Target, a bacterial DUF5678 domain-containing protein: MGKKLTWEDMKKNYPDEWLLIADFELDSSGHVVSGVVERHSKEKGDVYRLPALGRSSAFRYTGESDF

Starting binder, a nanobody (VHH) of 125 residues: QVQLQESGGGLVQPGGSLRLSCAASGLTSNNYVIGWFRQAPGKEREFVAMIFWDDGLADYADSVKGRFTISRDNGKNTVYLQMDSLKPEDTAVYYCAARSASFLPFYDPKEYDSWGQGTQVTVSS

Computed backbone of the complex, before any changes:
Amino acid sequence: MGKKLTWEDMKKNYPDEWLLIADFELDSSGHVVSGVVERHSKEKGDVYRLPALGRSSAFRYTGESDF
Amino acid sequence: QVQLQESGGGLVQPGGSLRLSCAASGLTSNNYVIGWFRQAPGKEREFVAMIFWDDGLADYADSVKGRFTISRDNGKNTVYLQMDSLKPEDTAVYYCAARSASFLPFYDPKEYDSWGQGTQVTVSS
């Protein structure tokens, strides 16, 4: 499960899903460039409610969003 | 800069109810989590409830599930905490807080960067 993916791979592999992304890299605007997808689900709560990983992780949606 | 102000605290008997309000200003997008935390004397600040500003999805500490309800008012930039069936162990200073929704965890007070001044809730006979 530790395969590092680009953001484009994440969108392709997990369309319209919420992601928890560890070991992430951000660009200067704060967008995720790459990382390891630790959790994913179409349901937002299924991603953020699981036991804490003990570190900060990026929380992103791969579908269209205002933010 | 996000600014937060709590109100609605007070003295209430066991089994009673209170509604806390958290007025927010300076929210520059919908990408926030607003949380309620509380701190009893001699204890660390603990998570009570949180709500996503964008869609209203909410979550609660186990100790308050079924008794407290967090909500928001789209038109007033305000988050509420309805507290029912209050117990003496709910006595604390209650704080609202805000952070970006873009990173986890959401339950840790150390991860919130904007805080209100707090409002006292006392549950006593």

The target site combined a helix bearing K44 and Y48, strand residues including L20, A58, F59 and R60, and loop residues including F24, L26, R49, L50, S57 and F67. In the starting design, the binder's CDR2 lay against the helix, CDR3 reached across the strands, and CDR1 touched F67. Numbering runs sequentially along each chain, and every replacement named is in the binder. All structures and changes in binding were computed, and none was checked by experiment.

Step 1 made S102->T + F103->W in CDR3. The backbone of S102 had hydrogen-bonded to target F59 and R60, while F103 rested on target F24, L26 and A58. Predicted affinity fell. Both new residues kept the same partners, so the contacts did not explain the loss, and the starting design remained the current lead.

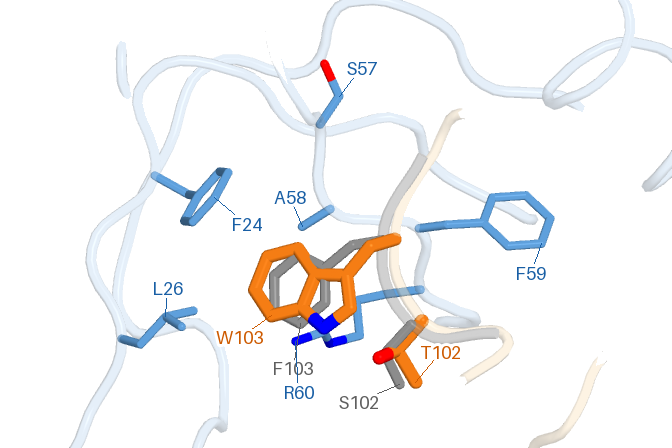
S102->T + F103->W near target F24, L26, F59 and R60, with old side chains gray, new ones orange and target residues blue. These views use one predicted model apiece and draw its polar contacts as dashes; only those that persist from model to model count as bonds in the text.

Step 2 combined L57->I in CDR2 with A101->I in CDR3. L57 had leaned on target K44 and Y48, and A101 had only grazed target F59. The modelled interaction got weaker. I101 reached target W18 and F67, but I57 hardly met the helix. Branching close to the backbone may have cost more at 57 than the added bulk returned at 101.

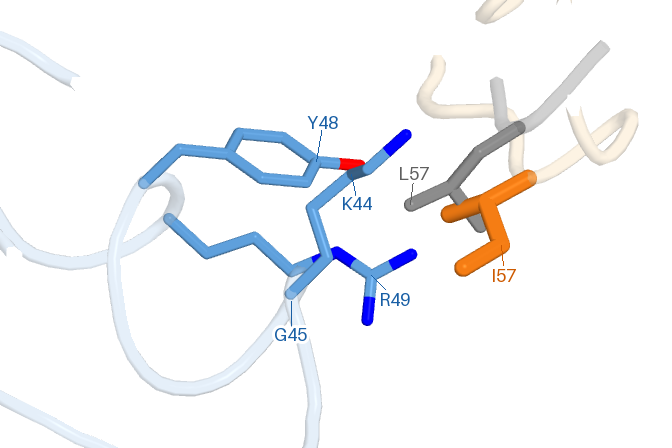
L57->I beside target K44, G45, Y48 and R49.

F103->L + L104->F exchanged two CDR3 side chains in step 3. F103 had covered target F24, L26 and A58; L104 had touched target L20 and Y48, its backbone bonded to that of S57. The modelled interface deteriorated. F104 added target P51 and A52, and binder Y107 bonded to the Y48 backbone, but L103 retained only F24. Poorer coverage of that hydrophobic patch was a plausible cause.

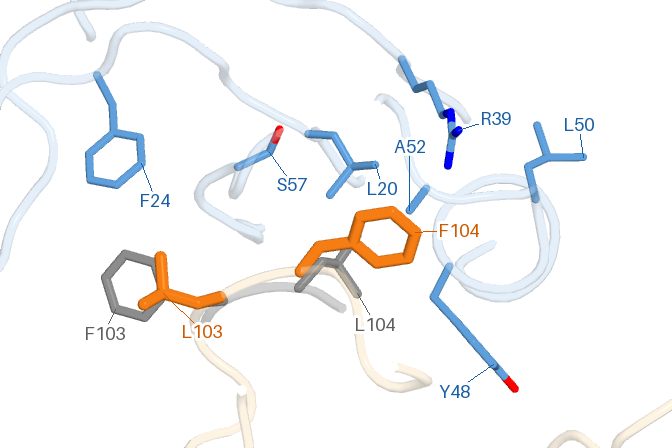
F103->L + L104->F among target L20, F24, Y48, A52 and S57.

Step 4 introduced F52->S + F103->S. F52, in CDR2, had sat against target K44, Y48 and F59, and F103 against the F24 patch. Predicted affinity fell sharply, and the binder could no longer be placed reliably. Small polar serines presumably could not supply the nonpolar surface of two rings, though the share of each was unknown.

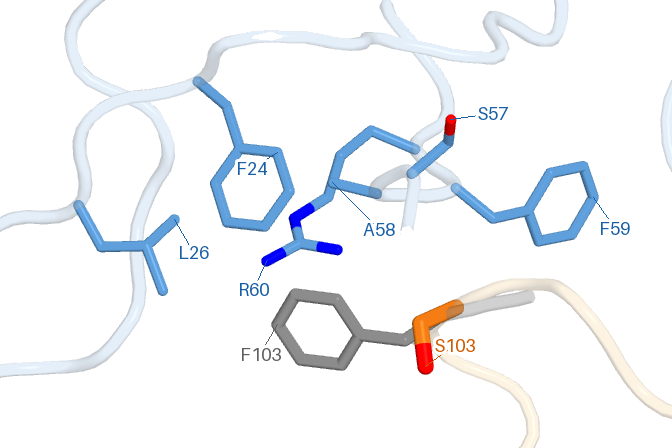
F103->S facing target F24, L26 and A58.

In step 5, L104->R + Y107->R altered CDR3, where leucine had lain on target L20 and Y48 and tyrosine had brushed Y48 and R49. The modelled interaction got much weaker, with no trustworthy bound arrangement. A positive charge in a hydrophobic recess, or another near target R49, could have been responsible.

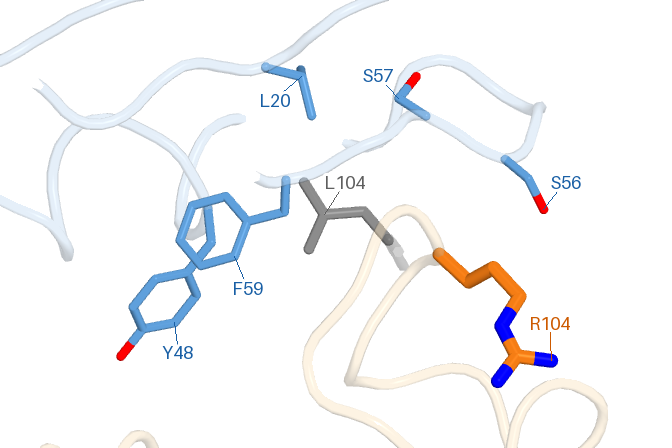
L104->R overlaid on the earlier design's pose, near target L20, Y48 and F59.

Step 6 paired S102->T, at the backbone link to target F59 and R60, with Y107->L, at the light contact with target Y48 and R49. Predicted affinity fell. T102 preserved the hydrogen bonds and also pressed on R60, whereas L107 found no lasting partner. Either the missing ring or the branched threonine, shared with step 1, might have been the cause.

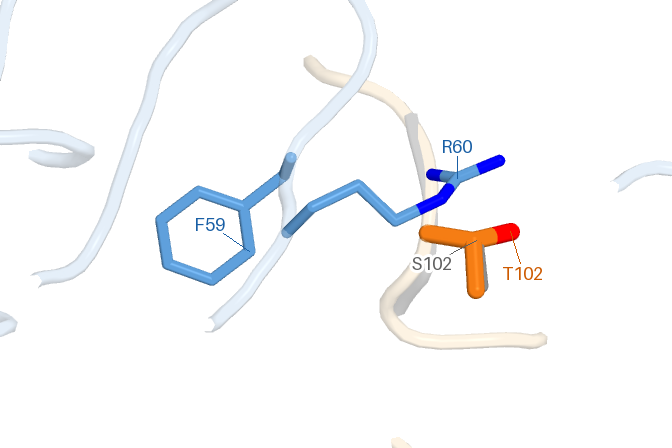
S102->T next to target F59 and R60.

Step 7 tested S102->Y alone, replacing a serine that had engaged target F59 and R60 through its backbone. The modelled interface improved, and this variant became the current lead. Y102 kept both hydrogen bonds and laid its side chain against target R60 and F67. A flat aromatic ring suits both an arginine and a phenylalanine, and probably covered surface beyond the reach of serine or threonine.

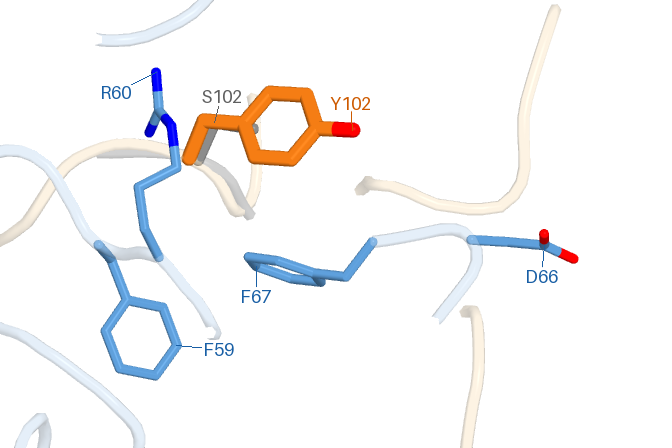
S102->Y with target F59, R60, D66 and F67.

Step 8 made Y107->H in the current lead, where the tyrosine rested on target R49. Predicted affinity was essentially unchanged. Histidine settled on target L50 instead; the backbone of binder A58 gained a hydrogen bond to target Y48, while binder D59 lost its hold on that residue. The exchanges apparently balanced, and the replacement was not kept.

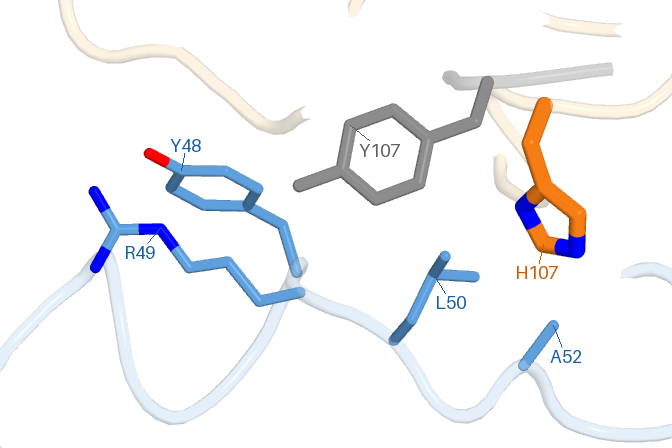
Y107->H near target Y48, R49, L50 and A52.

D55->R + F106->I followed in step 9. D55, in CDR2, had formed a salt bridge with target K44, and F106, in CDR3, had contacted target Y48 and F59. The modelled interface deteriorated severely, leaving no dependable pose. Arginine would face a like charge and isoleucine would remove a ring from an aromatic cluster, so either could have done the damage.

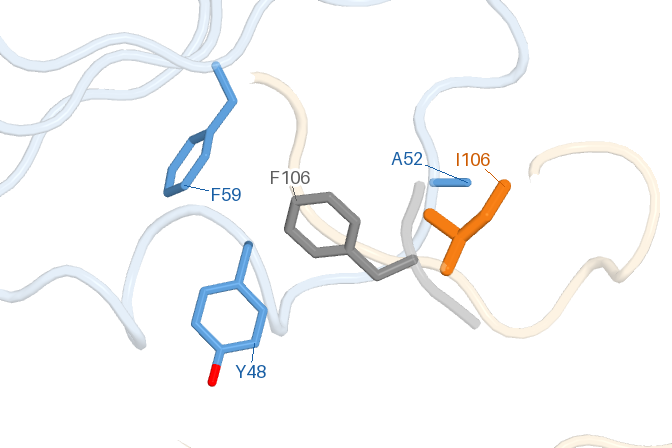
F106->I overlaid on the earlier design's pose, beside target Y48, A52 and F59.

Step 10 joined D54->T to Y107->L. D54 had been the other CDR2 salt-bridge partner of target K44, and Y107 had rested on target R49. Predicted affinity fell steeply. T54 scarcely reached the lysine, and L107 again made no persistent contact. Since Y107->L had accompanied a milder loss in step 6, the missing charge seemed the larger factor, although the backgrounds differed.

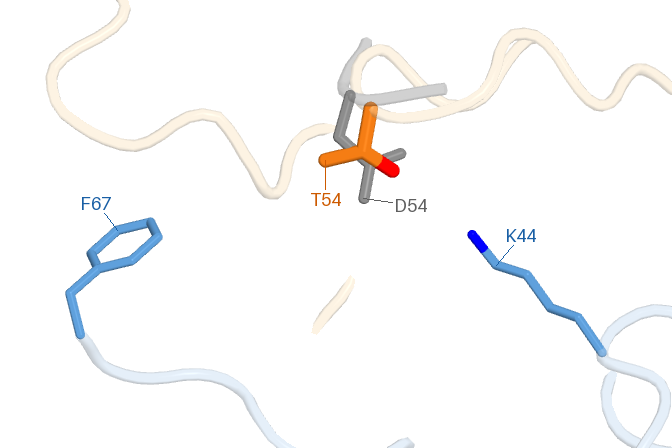
D54->T with target K44 and F67.

Step 11 applied L57->K + D59->N in CDR2. L57 had covered target K44 and Y48; D59 had touched Y48 and R49, with a hydrogen bond to the former and a salt bridge to the latter. The modelled interaction got weaker. K57 only skimmed the helix, and N59 lay on R49 without either bond, although the backbone of binder A58 bonded to Y48. Adding positive charge and removing negative charge probably suited this basic surface poorly.

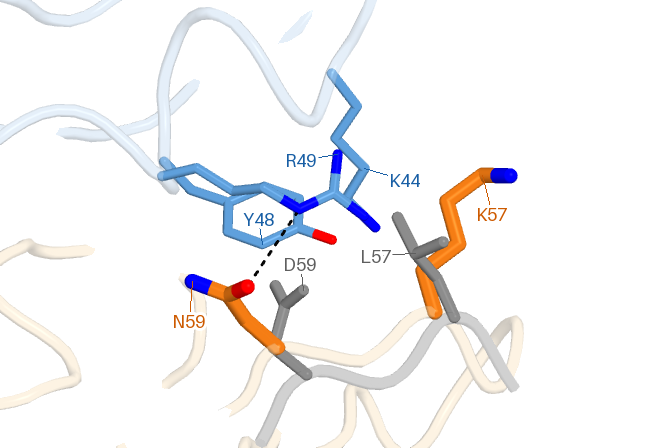
L57->K + D59->N facing target K44, Y48 and R49.

Step 12 used N31->K + D59->N, changing a CDR1 residue in faint contact with target D66 and F67 along with the aspartate that held target Y48 and R49. Predicted affinity fell. K31 formed no stable contact, even with the acidic D66, while N59 and binder A58 behaved as in step 11. The loss of D59's bonds was common to both steps and was the likeliest explanation, though never isolated.

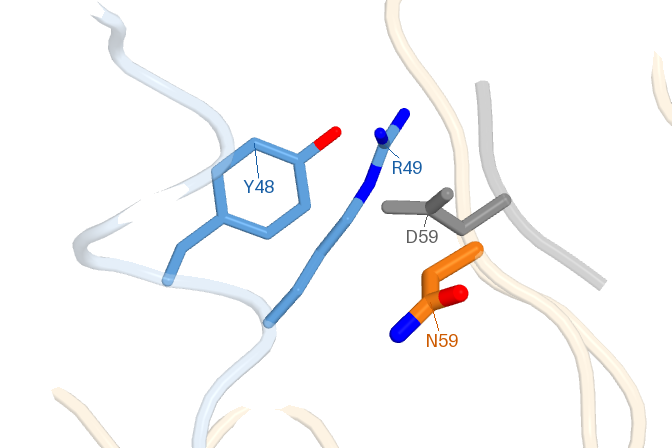
D59->N beside target Y48 and R49.

In step 13, D55->Y alone replaced one of the salt-bridge partners of target K44. The modelled interaction got far weaker. Y55 had no consistent partner, and binder D59 let go of target Y48, while binder P105 picked up target A52. Read with step 9, this suggested that position 55 needed its negative charge, for which a ring was no substitute.

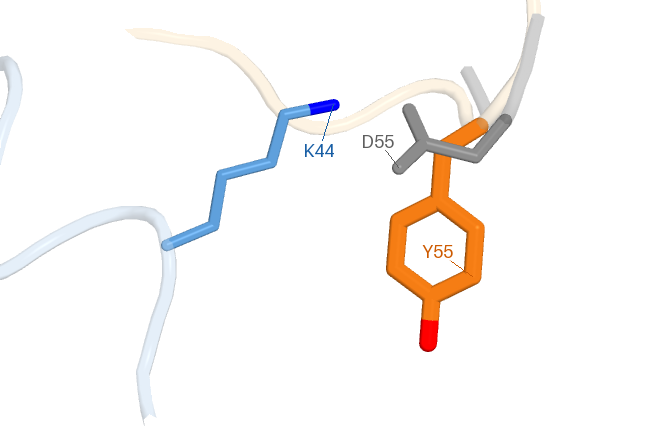
D55->Y near target K44.

Step 14 made A58->D in CDR2 + L104->W in CDR3. Binder A58 had only just reached target R49; L104 had contacted target L20, Y48 and F59 and bonded to the S57 backbone. Predicted affinity rose, and both replacements entered the current lead.

D58 formed a salt bridge with R49, and its backbone bonded to Y48 and R49. W104 kept L20, Y48 and the S57 bond, traded F59 for target A52 and G54, and hydrogen-bonded to the Y48 backbone, something its ring NH allows and leucine's side chain cannot do. Binder D59 shifted from Y48 to the backbone of target L50, a residue that binder F47 now also touched. Better charge pairing and a fuller recess could both have helped.

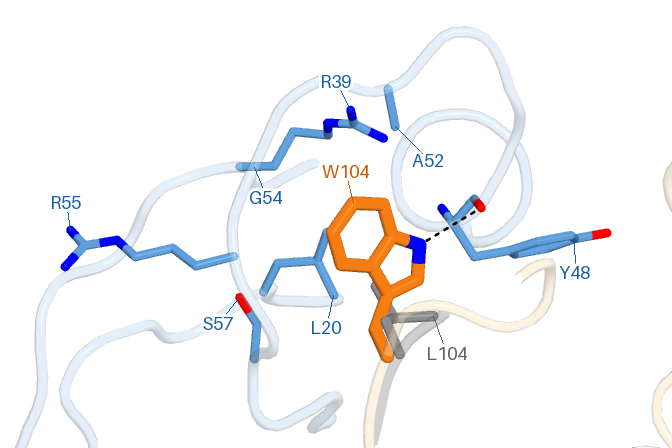
L104->W among target L20, Y48, A52, G54, R55 and S57.

Step 15 tried D113->S at a CDR3 position with no sustained target contact. Predicted affinity held about level. Serine also stayed clear of the target, and binder F47, D59 and Y107 lost their contacts with target L50, apparently at little cost. The current lead stayed as it was.

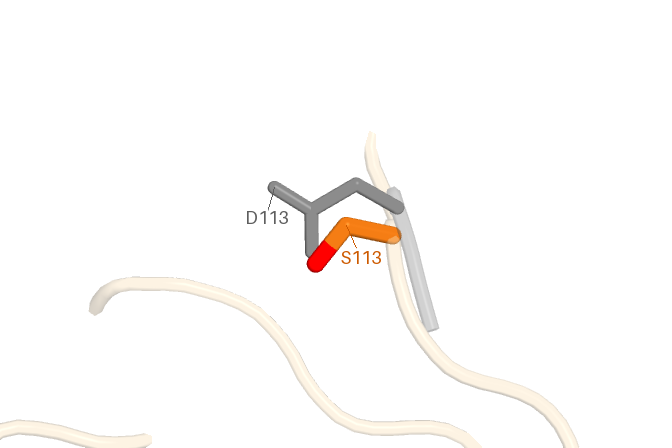
D113->S, with no target residue close enough to be drawn.

Step 16 brought together Y107->H + D113->S. Y107 by then lay on target L50, while D113 was away from the interface. The modelled interface improved, making this the current lead. H107 touched both L50 and target A52, and S113 still had no steady partner. Comparison with step 15 pointed to the histidine, whose smaller ring may have fitted better after step 14. It had been neutral in step 8, however, and was not tried alone in this background, so the serine might also have been needed.

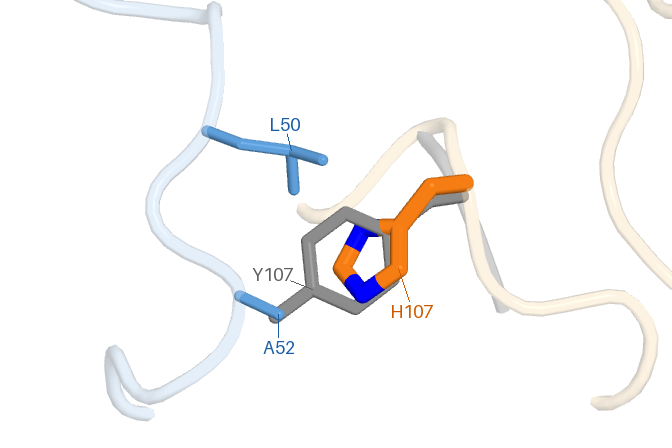
Y107->H against target L50 and A52.

Step 17 made F52->Y + W104->T. F52 had sat on target K44, Y48 and F59; W104 had spanned target L20, Y48, G54 and R55, bonding to the backbones of Y48 and S57. Predicted affinity fell heavily. Y52 kept the same partners, but T104 was left with L20 and hydrogen bonds to S57. Binder H107 lost target L50, while binder N31 gained F67. Emptying the recess at 104 seemed the main cause, though a penalty from the hydroxyl at 52 could not be excluded.

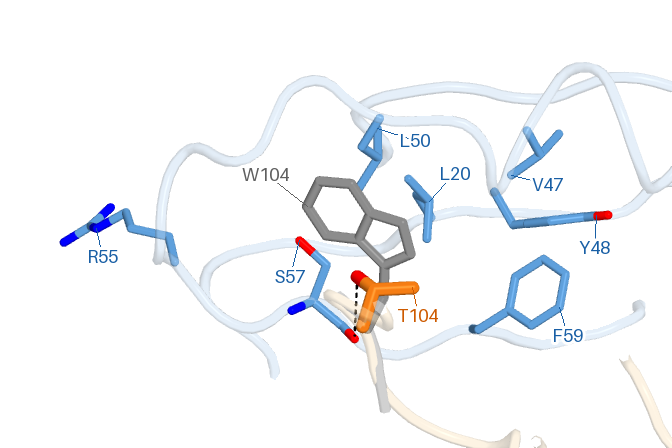
W104->T amid target L20, V47, Y48, R55, S57 and F59.

The best design overall came from step 16 and carried A58->D + S102->Y + L104->W + Y107->H + D113->S. Its modelled interaction was far stronger than that of the starting design, and its interface was predicted with confidence.

Final sequence: QVQLQESGGGLVQPGGSLRLSCAASGLTSNNYVIGWFRQAPGKEREFVAMIFWDDGLDDYADSVKGRFTISRDNGKNTVYLQMDSLKPEDTAVYYCAARSAYFWPFHDPKEYSSWGQGTQVTVSS

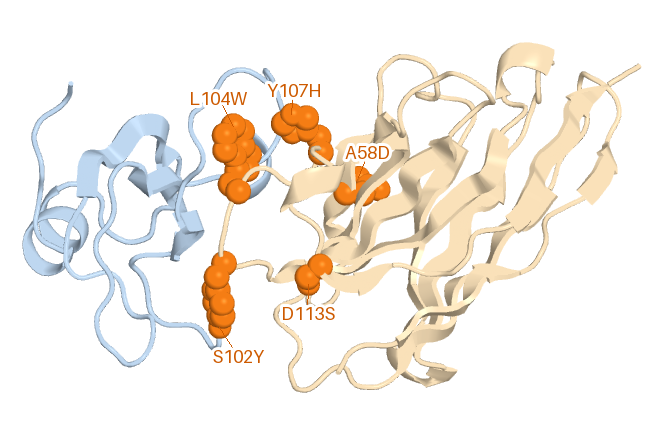
The whole final complex, with the target pale blue, the binder pale orange and side chains that differ from the start as orange spheres.

Against this target, the predictions favored an acidic CDR2 and an aromatic CDR3. Binder D54 and D55 paired with target K44, and D58 with target R49, with D59 alongside. Binder M50, F52, L57 and F106 surrounded target Y48 with nonpolar side chains. In CDR3, the preferred residues were tyrosine at 102 over target R60 and F67, phenylalanine at 103 on the F24 and L26 patch, and tryptophan at 104 between target L20 and Y48, with backbone bonds to target F59 and S57 preserved. Histidine suited 107 beside target L50, but showed a gain only alongside the other final replacements.

The predictions disfavored removing the CDR2 aspartates, putting positive charge near target K44 or R49, shrinking the rings at 52, 103 or 106, and placing a small polar or charged residue at 104. Extra bulk was no general answer, as tryptophan at 103 and tyrosine at 55 brought no gain. Most of these preferences came from paired replacements; the firmest, each tested alone, were for tyrosine at 102 and aspartate at 55.